The target is glycine cleavage system H protein.

Target sequence: MNTPKELRYTKEHEWVRVEGENVRIGITDYAQSELGDIVFVELPEVGAEVTANEPFGSVESVKTVSELYAPISGTVVEVNEALNDHPEYVNESPYDKAWMIVVKPNDLSEIDNLLTAEQYEAMINEG

Starting nanobody, numbered sequentially along the chain: QVQLQESGGGLVQAGGSLRLSCKASGITVSTYNMTWYRQAPGKERELVALISSKGKIVTVDSVKGRFTISRDNVQNTVYLEMNNLKPEDTAVYYCNARSWRRGLSYWGQGTQVTVSS

A model of the two together, with the target as the first chain:
Amino acid sequence: MNTPKELRYTKEHEWVRVEGENVRIGITDYAQSELGDIVFVELPEVGAEVTANEPFGSVESVKTVSELYAPISGTVVEVNEALNDHPEYVNESPYDKAWMIVVKPNDLSEIDNLLTAEQYEAMINEG
Amino acid sequence: QVQLQESGGGLVQAGGSLRLSCKASGITVSTYNMTWYRQAPGKERELVALISSKGKIVTVDSVKGRFTISRDNVQNTVYLEMNNLKPEDTAVYYCNARSWRRGLSYWGQGTQVTVSS
């Protein structure tokens, strides 16, 4: 499983990449492997407010549905519209093609509450 | 009180057709993602078809071209038109209404579809 060292992670299997004043968010390689083939992704609109630890969208596979939890509070400034027609990018390229939203955080220091790659790997290997 | 009531199941010969209905009360189906799932004996429940609140339709490959999901907002009902049925389509079919924004998920009790060879 690929767990890029420069990213931060949630216990709900979202990854976060800091990009200047903004953050980019998707789900991990581990999450997509556990879900199976993704057939539907539902994301918020640009301009929507998201709240840390609350849902911001959902993914659905043939086997199950999973809610997507916001790693940080803020305003959605970009949404990956390609996932409407290509939900399979979540399986194929979770860290590159399948980023989901970009958020302008209310307080970027909330990143310090998230897991490092090492902490995330320890969590998924325990279980 | 929210209820989803499936109907239209039954016994049908292979190659036949059925139309399942999911009539909702207590919610407005057009504001939810509406999904048909099925569960065969001894197997895990699986997605068959979905119609989102925005009208996007997803149908899994195993039934694509044979099953069609649709929604009637006046009757507050979701349908699954099943054509060219095969024995492997035998399952209990469940209707689900989901809104991630509200954290809500409702299930019907299911309707049996049995396809004989």

All structures and effects described here are computed predictions, and none has been checked by experiment.

## Mutant 1

V29F+T31N+V58F+S99D is predicted to bind much more weakly than the starting nanobody. Only binder position 58, in CDR2, is in steady contact with the target. Valine there lies against target V39 and F40, whereas phenylalanine keeps only V39, perhaps because the ring fits poorly beside F40. New contacts from binder L50 to target E60 and binder R98 to target E67 do not compensate. The starting nanobody remains the working design.

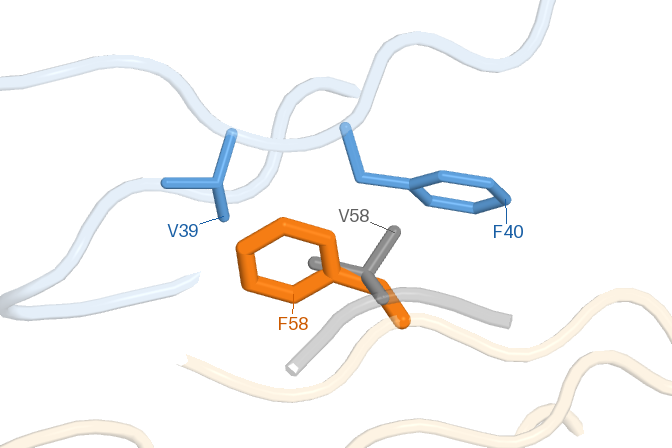
V58F near target V39 and F40, with the old side chain gray, the new one orange and target residues blue. Only one of the repeated predictions is pictured each time, with dashes for its possible hydrogen bonds; the discussion ignores those that don't recur across predictions.

## Mutant 2

L50M+K56S, both in CDR2, is computed to be strongly unfavorable. Methionine preserves the leucine's contact with target F40. Binder K56, however, rests against that ring and hydrogen bonds to the backbone of target N84, while serine only grazes F40 and loses the bond. The shorter reach is the likelier cause, though the mutations are not tested separately.

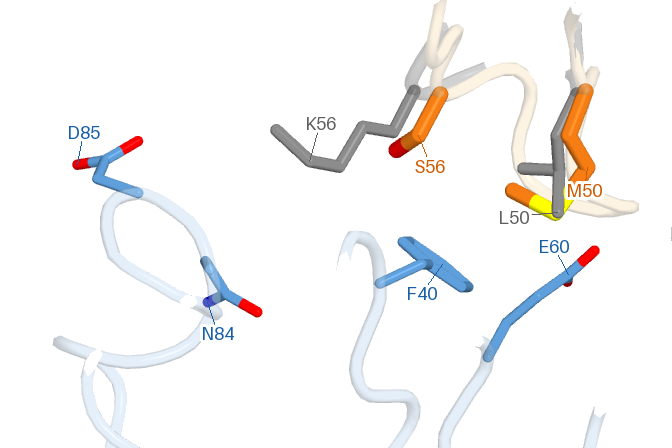
K56S and L50M with target F40, E60, N84 and D85.

## Mutant 3

With S53Y+K54H+W100V, predicted binding is far weaker. The mutant has no reliable placement on the target, so we can only reason from what it removes. Binder K54 forms a salt bridge with target E45, and W100, in CDR3, covers target E42 and P55 through S58 while hydrogen bonding to E42. A mostly neutral histidine and a small valine are unlikely to do those jobs. Binder S53 only brushes target E42.

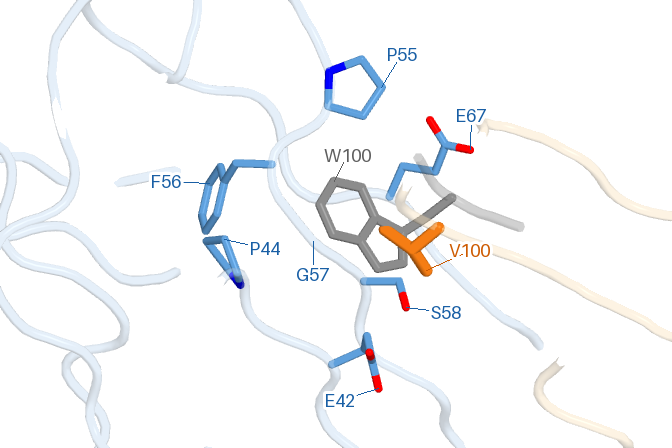
W100V with target E42, P55, F56, G57 and S58.

## Mutant 4

N33E+S53T+V58I+R98M is predicted to destabilize the complex severely. The binding geometry is uncertain, but charge offers a plausible explanation. Binder N33, in CDR1, hydrogen bonds to target E42, so glutamate would put acid against acid. Replacing binder R98, which lies against target V65, also removes a positive charge near an acidic surface. The CDR2 mutations are conservative by comparison.

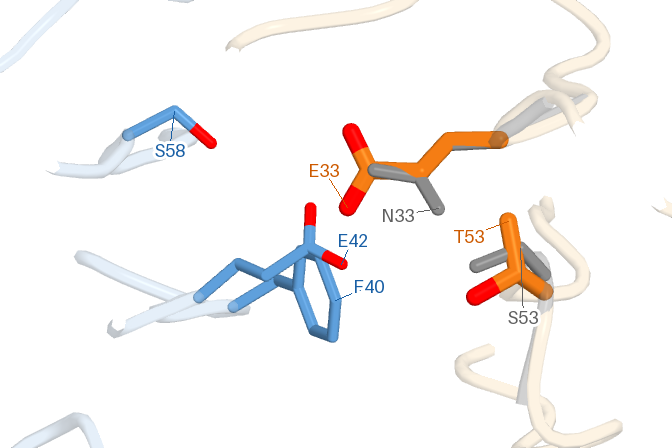
N33E and S53T, overlaid on the earlier design's pose, with target F40, E42 and S58.

## Mutant 5

Predicted binding is much weaker for N33V+T35R+W100Q, whose orientation on the target is unresolved. Valine cannot make binder N33's hydrogen bond to target E42, and glutamine lacks the broad face that W100 lays over target P55 through S58. Arginine might seem suited to target E60, which binder T35 just reaches, but may be too long for the space.

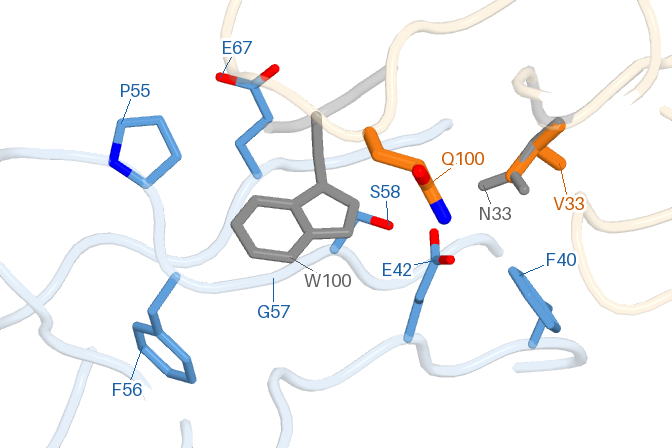
W100Q and N33V, overlaid on the earlier design's pose, with target F40, E42 and P55 through S58.

## Mutant 6

S52N+S99D+S105H is computed to be highly unfavorable, and no dependable complex emerges. Binder S52 sits against target F40, where a larger polar group may be awkward. Neither CDR3 serine has a lasting target contact. S99D also appears in mutant 1, and extra negative charge could be unwelcome near this acidic target, but neither mutant isolates it.

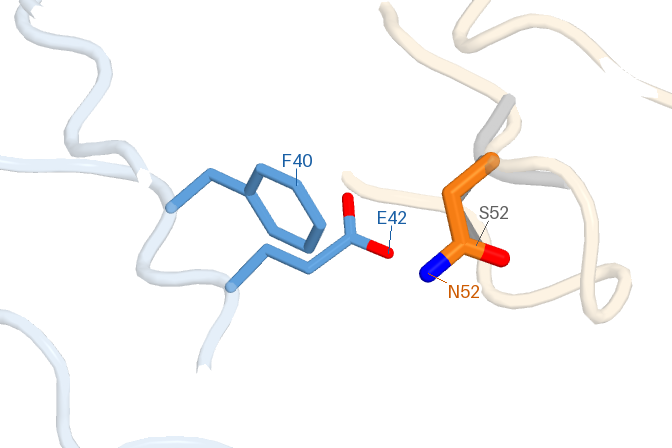
S52N beside target F40 and E42.

## Mutant 7

R98H+L104F+S105H, all in CDR3, is predicted to stabilize the complex. Binder H98 retains the arginine's contact with target V65 and adds a hydrogen bond to target E67. H105 also reaches V65, while position 104 stays out of steady contact. Histidine plausibly suits this spot because it offers a flat face to the valine and a donor to the glutamate. S105H is evidently tolerable here, despite its presence in mutant 6. All three mutations enter the working design.

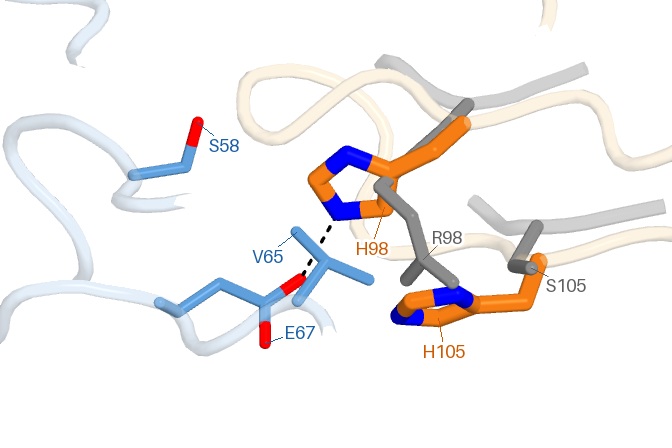
R98H and S105H with target S58, V65 and E67.

## Mutant 8

L50H+V58T makes predicted binding far weaker than in the updated working design. Binder L50 contacts target F40, and binder V58 contacts both V39 and F40. The new arrangement cannot be modelled with confidence, but both mutations bring polar atoms to a hydrophobic patch, where burying them would probably be costly.

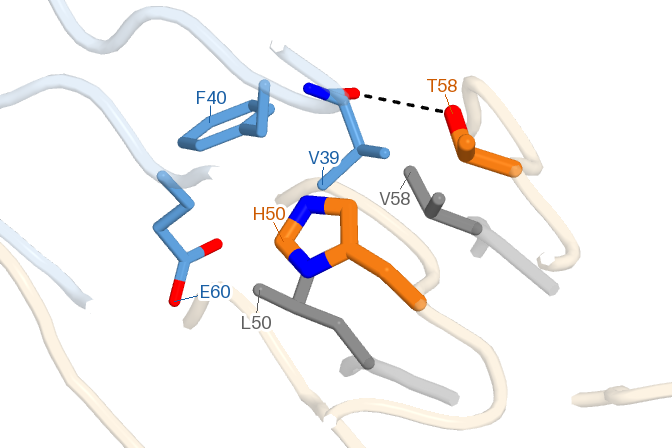
L50H and V58T with target V39, F40 and E60.

## Mutant 9

S52G+S53L+K56D is predicted to be strongly destabilizing. Glycine gives up most of binder S52's contact with target F40, and leucine at 53 still only skims target E42. Binder D56 touches F40 but loses the hydrogen bond to the target N84 backbone, as serine does in mutant 2. It may also be repelled by target D85. A new salt bridge from binder R101 to target E42 is not enough to offset the changes.

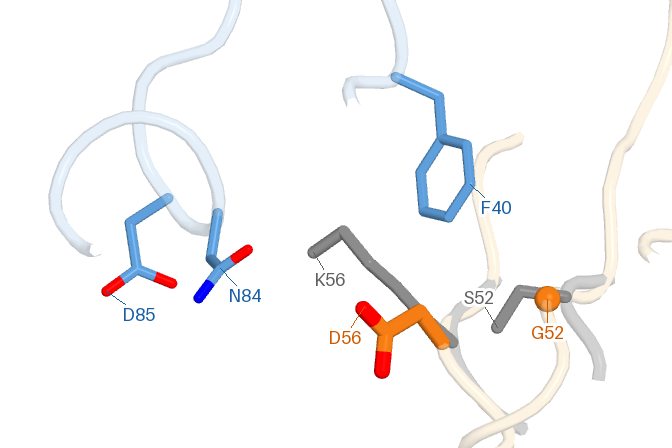
K56D and S52G with target F40, N84 and D85.

## Mutant 10

The combination S53T+W100D+H105M is computed to be very unfavorable, leaving the nanobody without a well-defined position. My main suspect is W100D, which trades the ring covering target P55 through S58 for a small acid beside target E42. The histidine that contacts target V65 from binder position 105 is also replaced, so the loss may be shared.

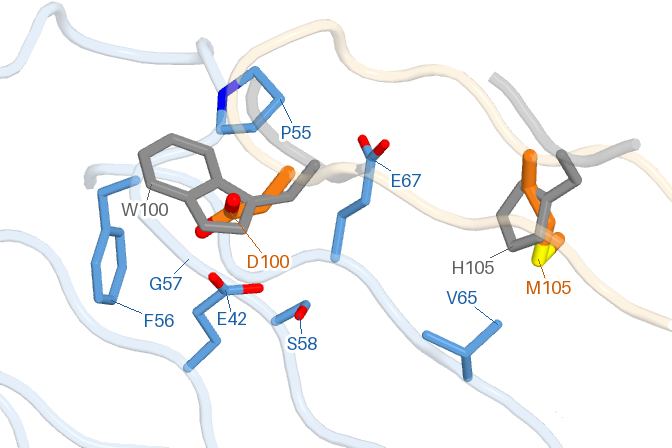
W100D and H105M with target E42, P55 through S58, V65 and E67.

## Mutant 11

For S52R+S53G+V58I+W100F, predicted binding drops sharply. Phenylalanine keeps a ring at binder position 100, though without a hydrogen-bond donor. Arginine at 52 and isoleucine at 58 both add bulk where the binder already meets target F40. With no trustworthy model of this complex, crowding and the altered ring cannot be told apart as causes.

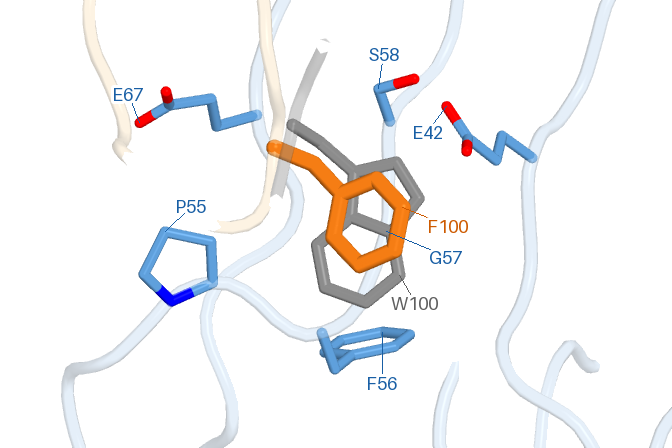
W100F with target E42, P55 through S58 and E67.

## Mutant 12

N33L+S52Y+W100S is predicted to destabilize the complex greatly, and its docking is ambiguous. Leucine removes the hydrogen bond from binder position 33 to target E42, serine would leave much of target P55 through S58 uncovered, and tyrosine may crowd target F40. Any of these could account for the result.

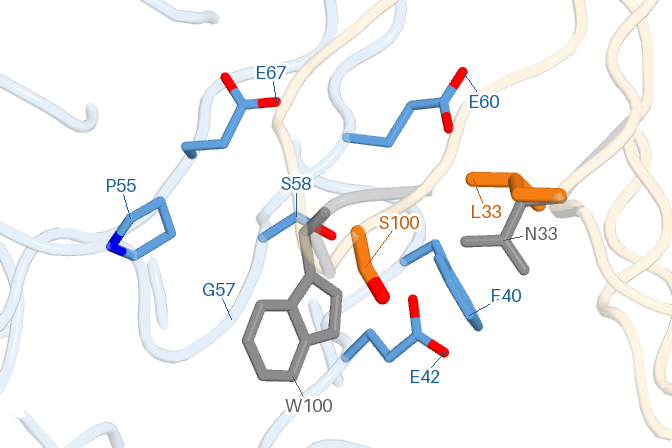
W100S and N33L, overlaid on the earlier design's pose, with target F40, E42, P55, G57 and S58.

## Mutant 13

N33H+H98Q gives much weaker predicted binding. Binder N33 hydrogen bonds to target E42, while H98 bonds to target E67 and leans on V65. Both replacements can still donate hydrogen bonds, which suggests that shape and reach matter too. The complex is too uncertain to show which contact suffers.

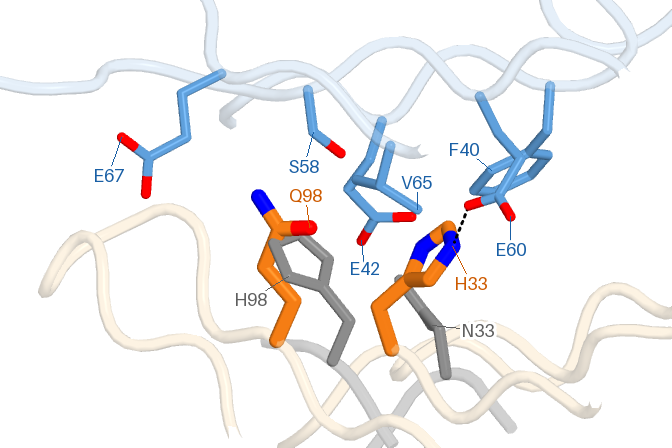
H98Q and N33H with target E42, E60, V65 and E67.

## Mutant 14

S53T+N96F is computed to be favorable. Binder T53, like serine, makes only glancing contact with target E42. At the base of CDR3, N96 has no steady partner, but F96 settles against target V65 as binder H105 loses its contact there. Better hydrophobic cover of V65 probably explains the gain, although T53 could contribute. Its tolerance here also points to other culprits in mutants 4 and 10. Both mutations join the working design.

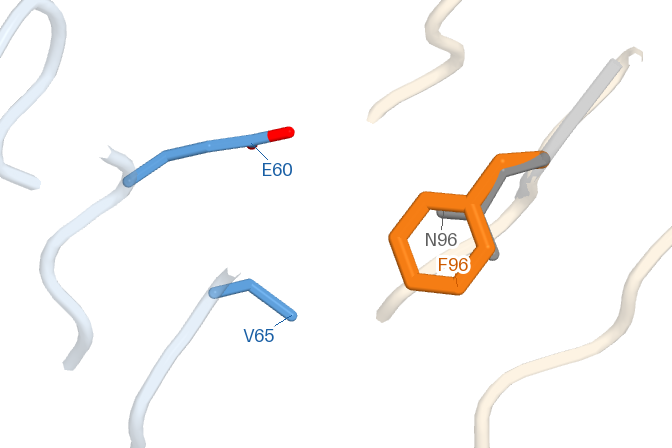
N96F with target E60 and V65.

## Mutant 15

T35N+S52Y+K56Y is far weaker in predicted binding, with no clear docking arrangement. In the working design, binder T35 now hydrogen bonds to target E60, S52 and K56 flank target F40, and K56 bonds to the target N84 backbone. Two tyrosines may overfill the space around F40. Every mutant replacing S52 or K56 so far has fared badly, although always with other mutations present.

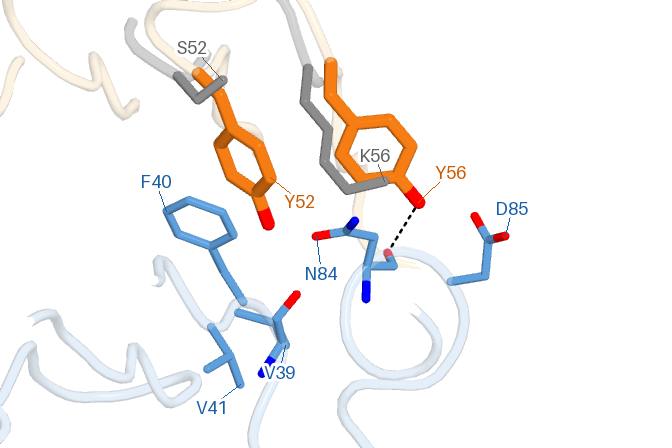
S52Y and K56Y with target V39, F40, N84 and D85.

## Mutant 16

With T31D+T35V+S99N+W100Y, predicted binding is stronger. Binder Y100 still covers target E42, P55, F56 and G57. It gives up tryptophan's S58 contact and hydrogen bond to E42, but bonds to the F56 backbone. Elsewhere, binder R101 gains a salt bridge to target E42, and binder H105 a hydrogen bond to target E67.

Binder V35 loses the bond to target E60, so that bond appears dispensable, and positions 31 and 99 make no steady contact. The rearranged CDR3 contacts may underlie the gain, but no single mutation can be credited. All four are kept.

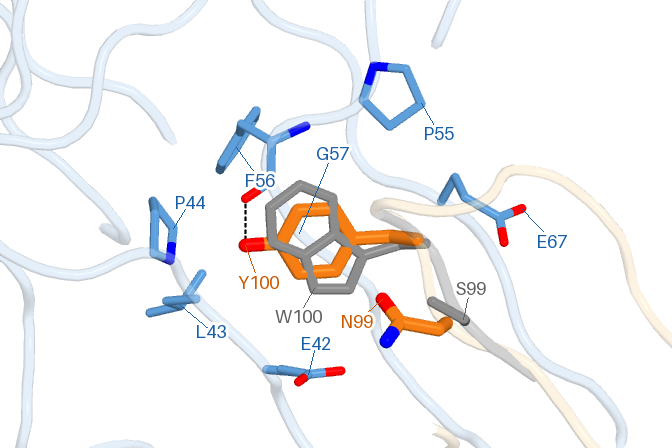
W100Y and S99N with target E42, P55, F56, G57 and E67.

## The resulting nanobody

The best design is mutant 16, which carries T31D+T35V+S53T+N96F+R98H+S99N+W100Y+L104F+S105H. Its predicted binding is much stronger than that of the starting nanobody, and its interface is modelled with confidence.

Final sequence: QVQLQESGGGLVQAGGSLRLSCKASGITVSDYNMVWYRQAPGKERELVALISTKGKIVTVDSVKGRFTISRDNVQNTVYLEMNNLKPEDTAVYYCFAHNYRRGFHYWGQGTQVTVSS

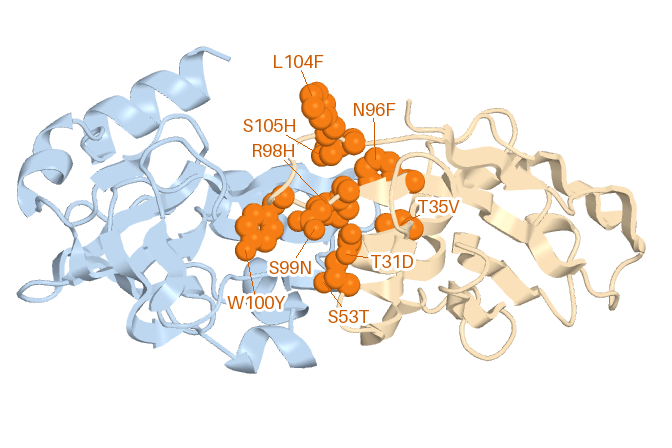
The whole final complex, with the target pale blue, the binder pale orange and side chains that differ from the start as orange spheres.

## What the target wants

The predictions favor a close fit around target V39 and F40, with aliphatic L50 and V58, small S52, and a long K56 that also reaches the target N84 backbone. Binder framework L47 extends this surface over target V39, E60 and V62, and forms a backbone hydrogen bond with V62.

In CDR3, they favor an aromatic with a hydrogen-bond donor at position 100, tyrosine or tryptophan, over target P55 through G57. Target V65 is well served by the rings of binder F96 and H98.

The target's glutamates are best met by donors and positive charges. In the final model, binder N33 and R101 engage target E42, K54 engages E45, Y37 and H98 engage E60, and H105 engages E67.

Since mutations always come in groups, the cautions are inferences. The predictions argue against acids at binder positions 33, 56 and 100, polar replacements at 50 and 58, extra bulk at 52 and 58, and giving up the ring at 100 or the asparagine at 33.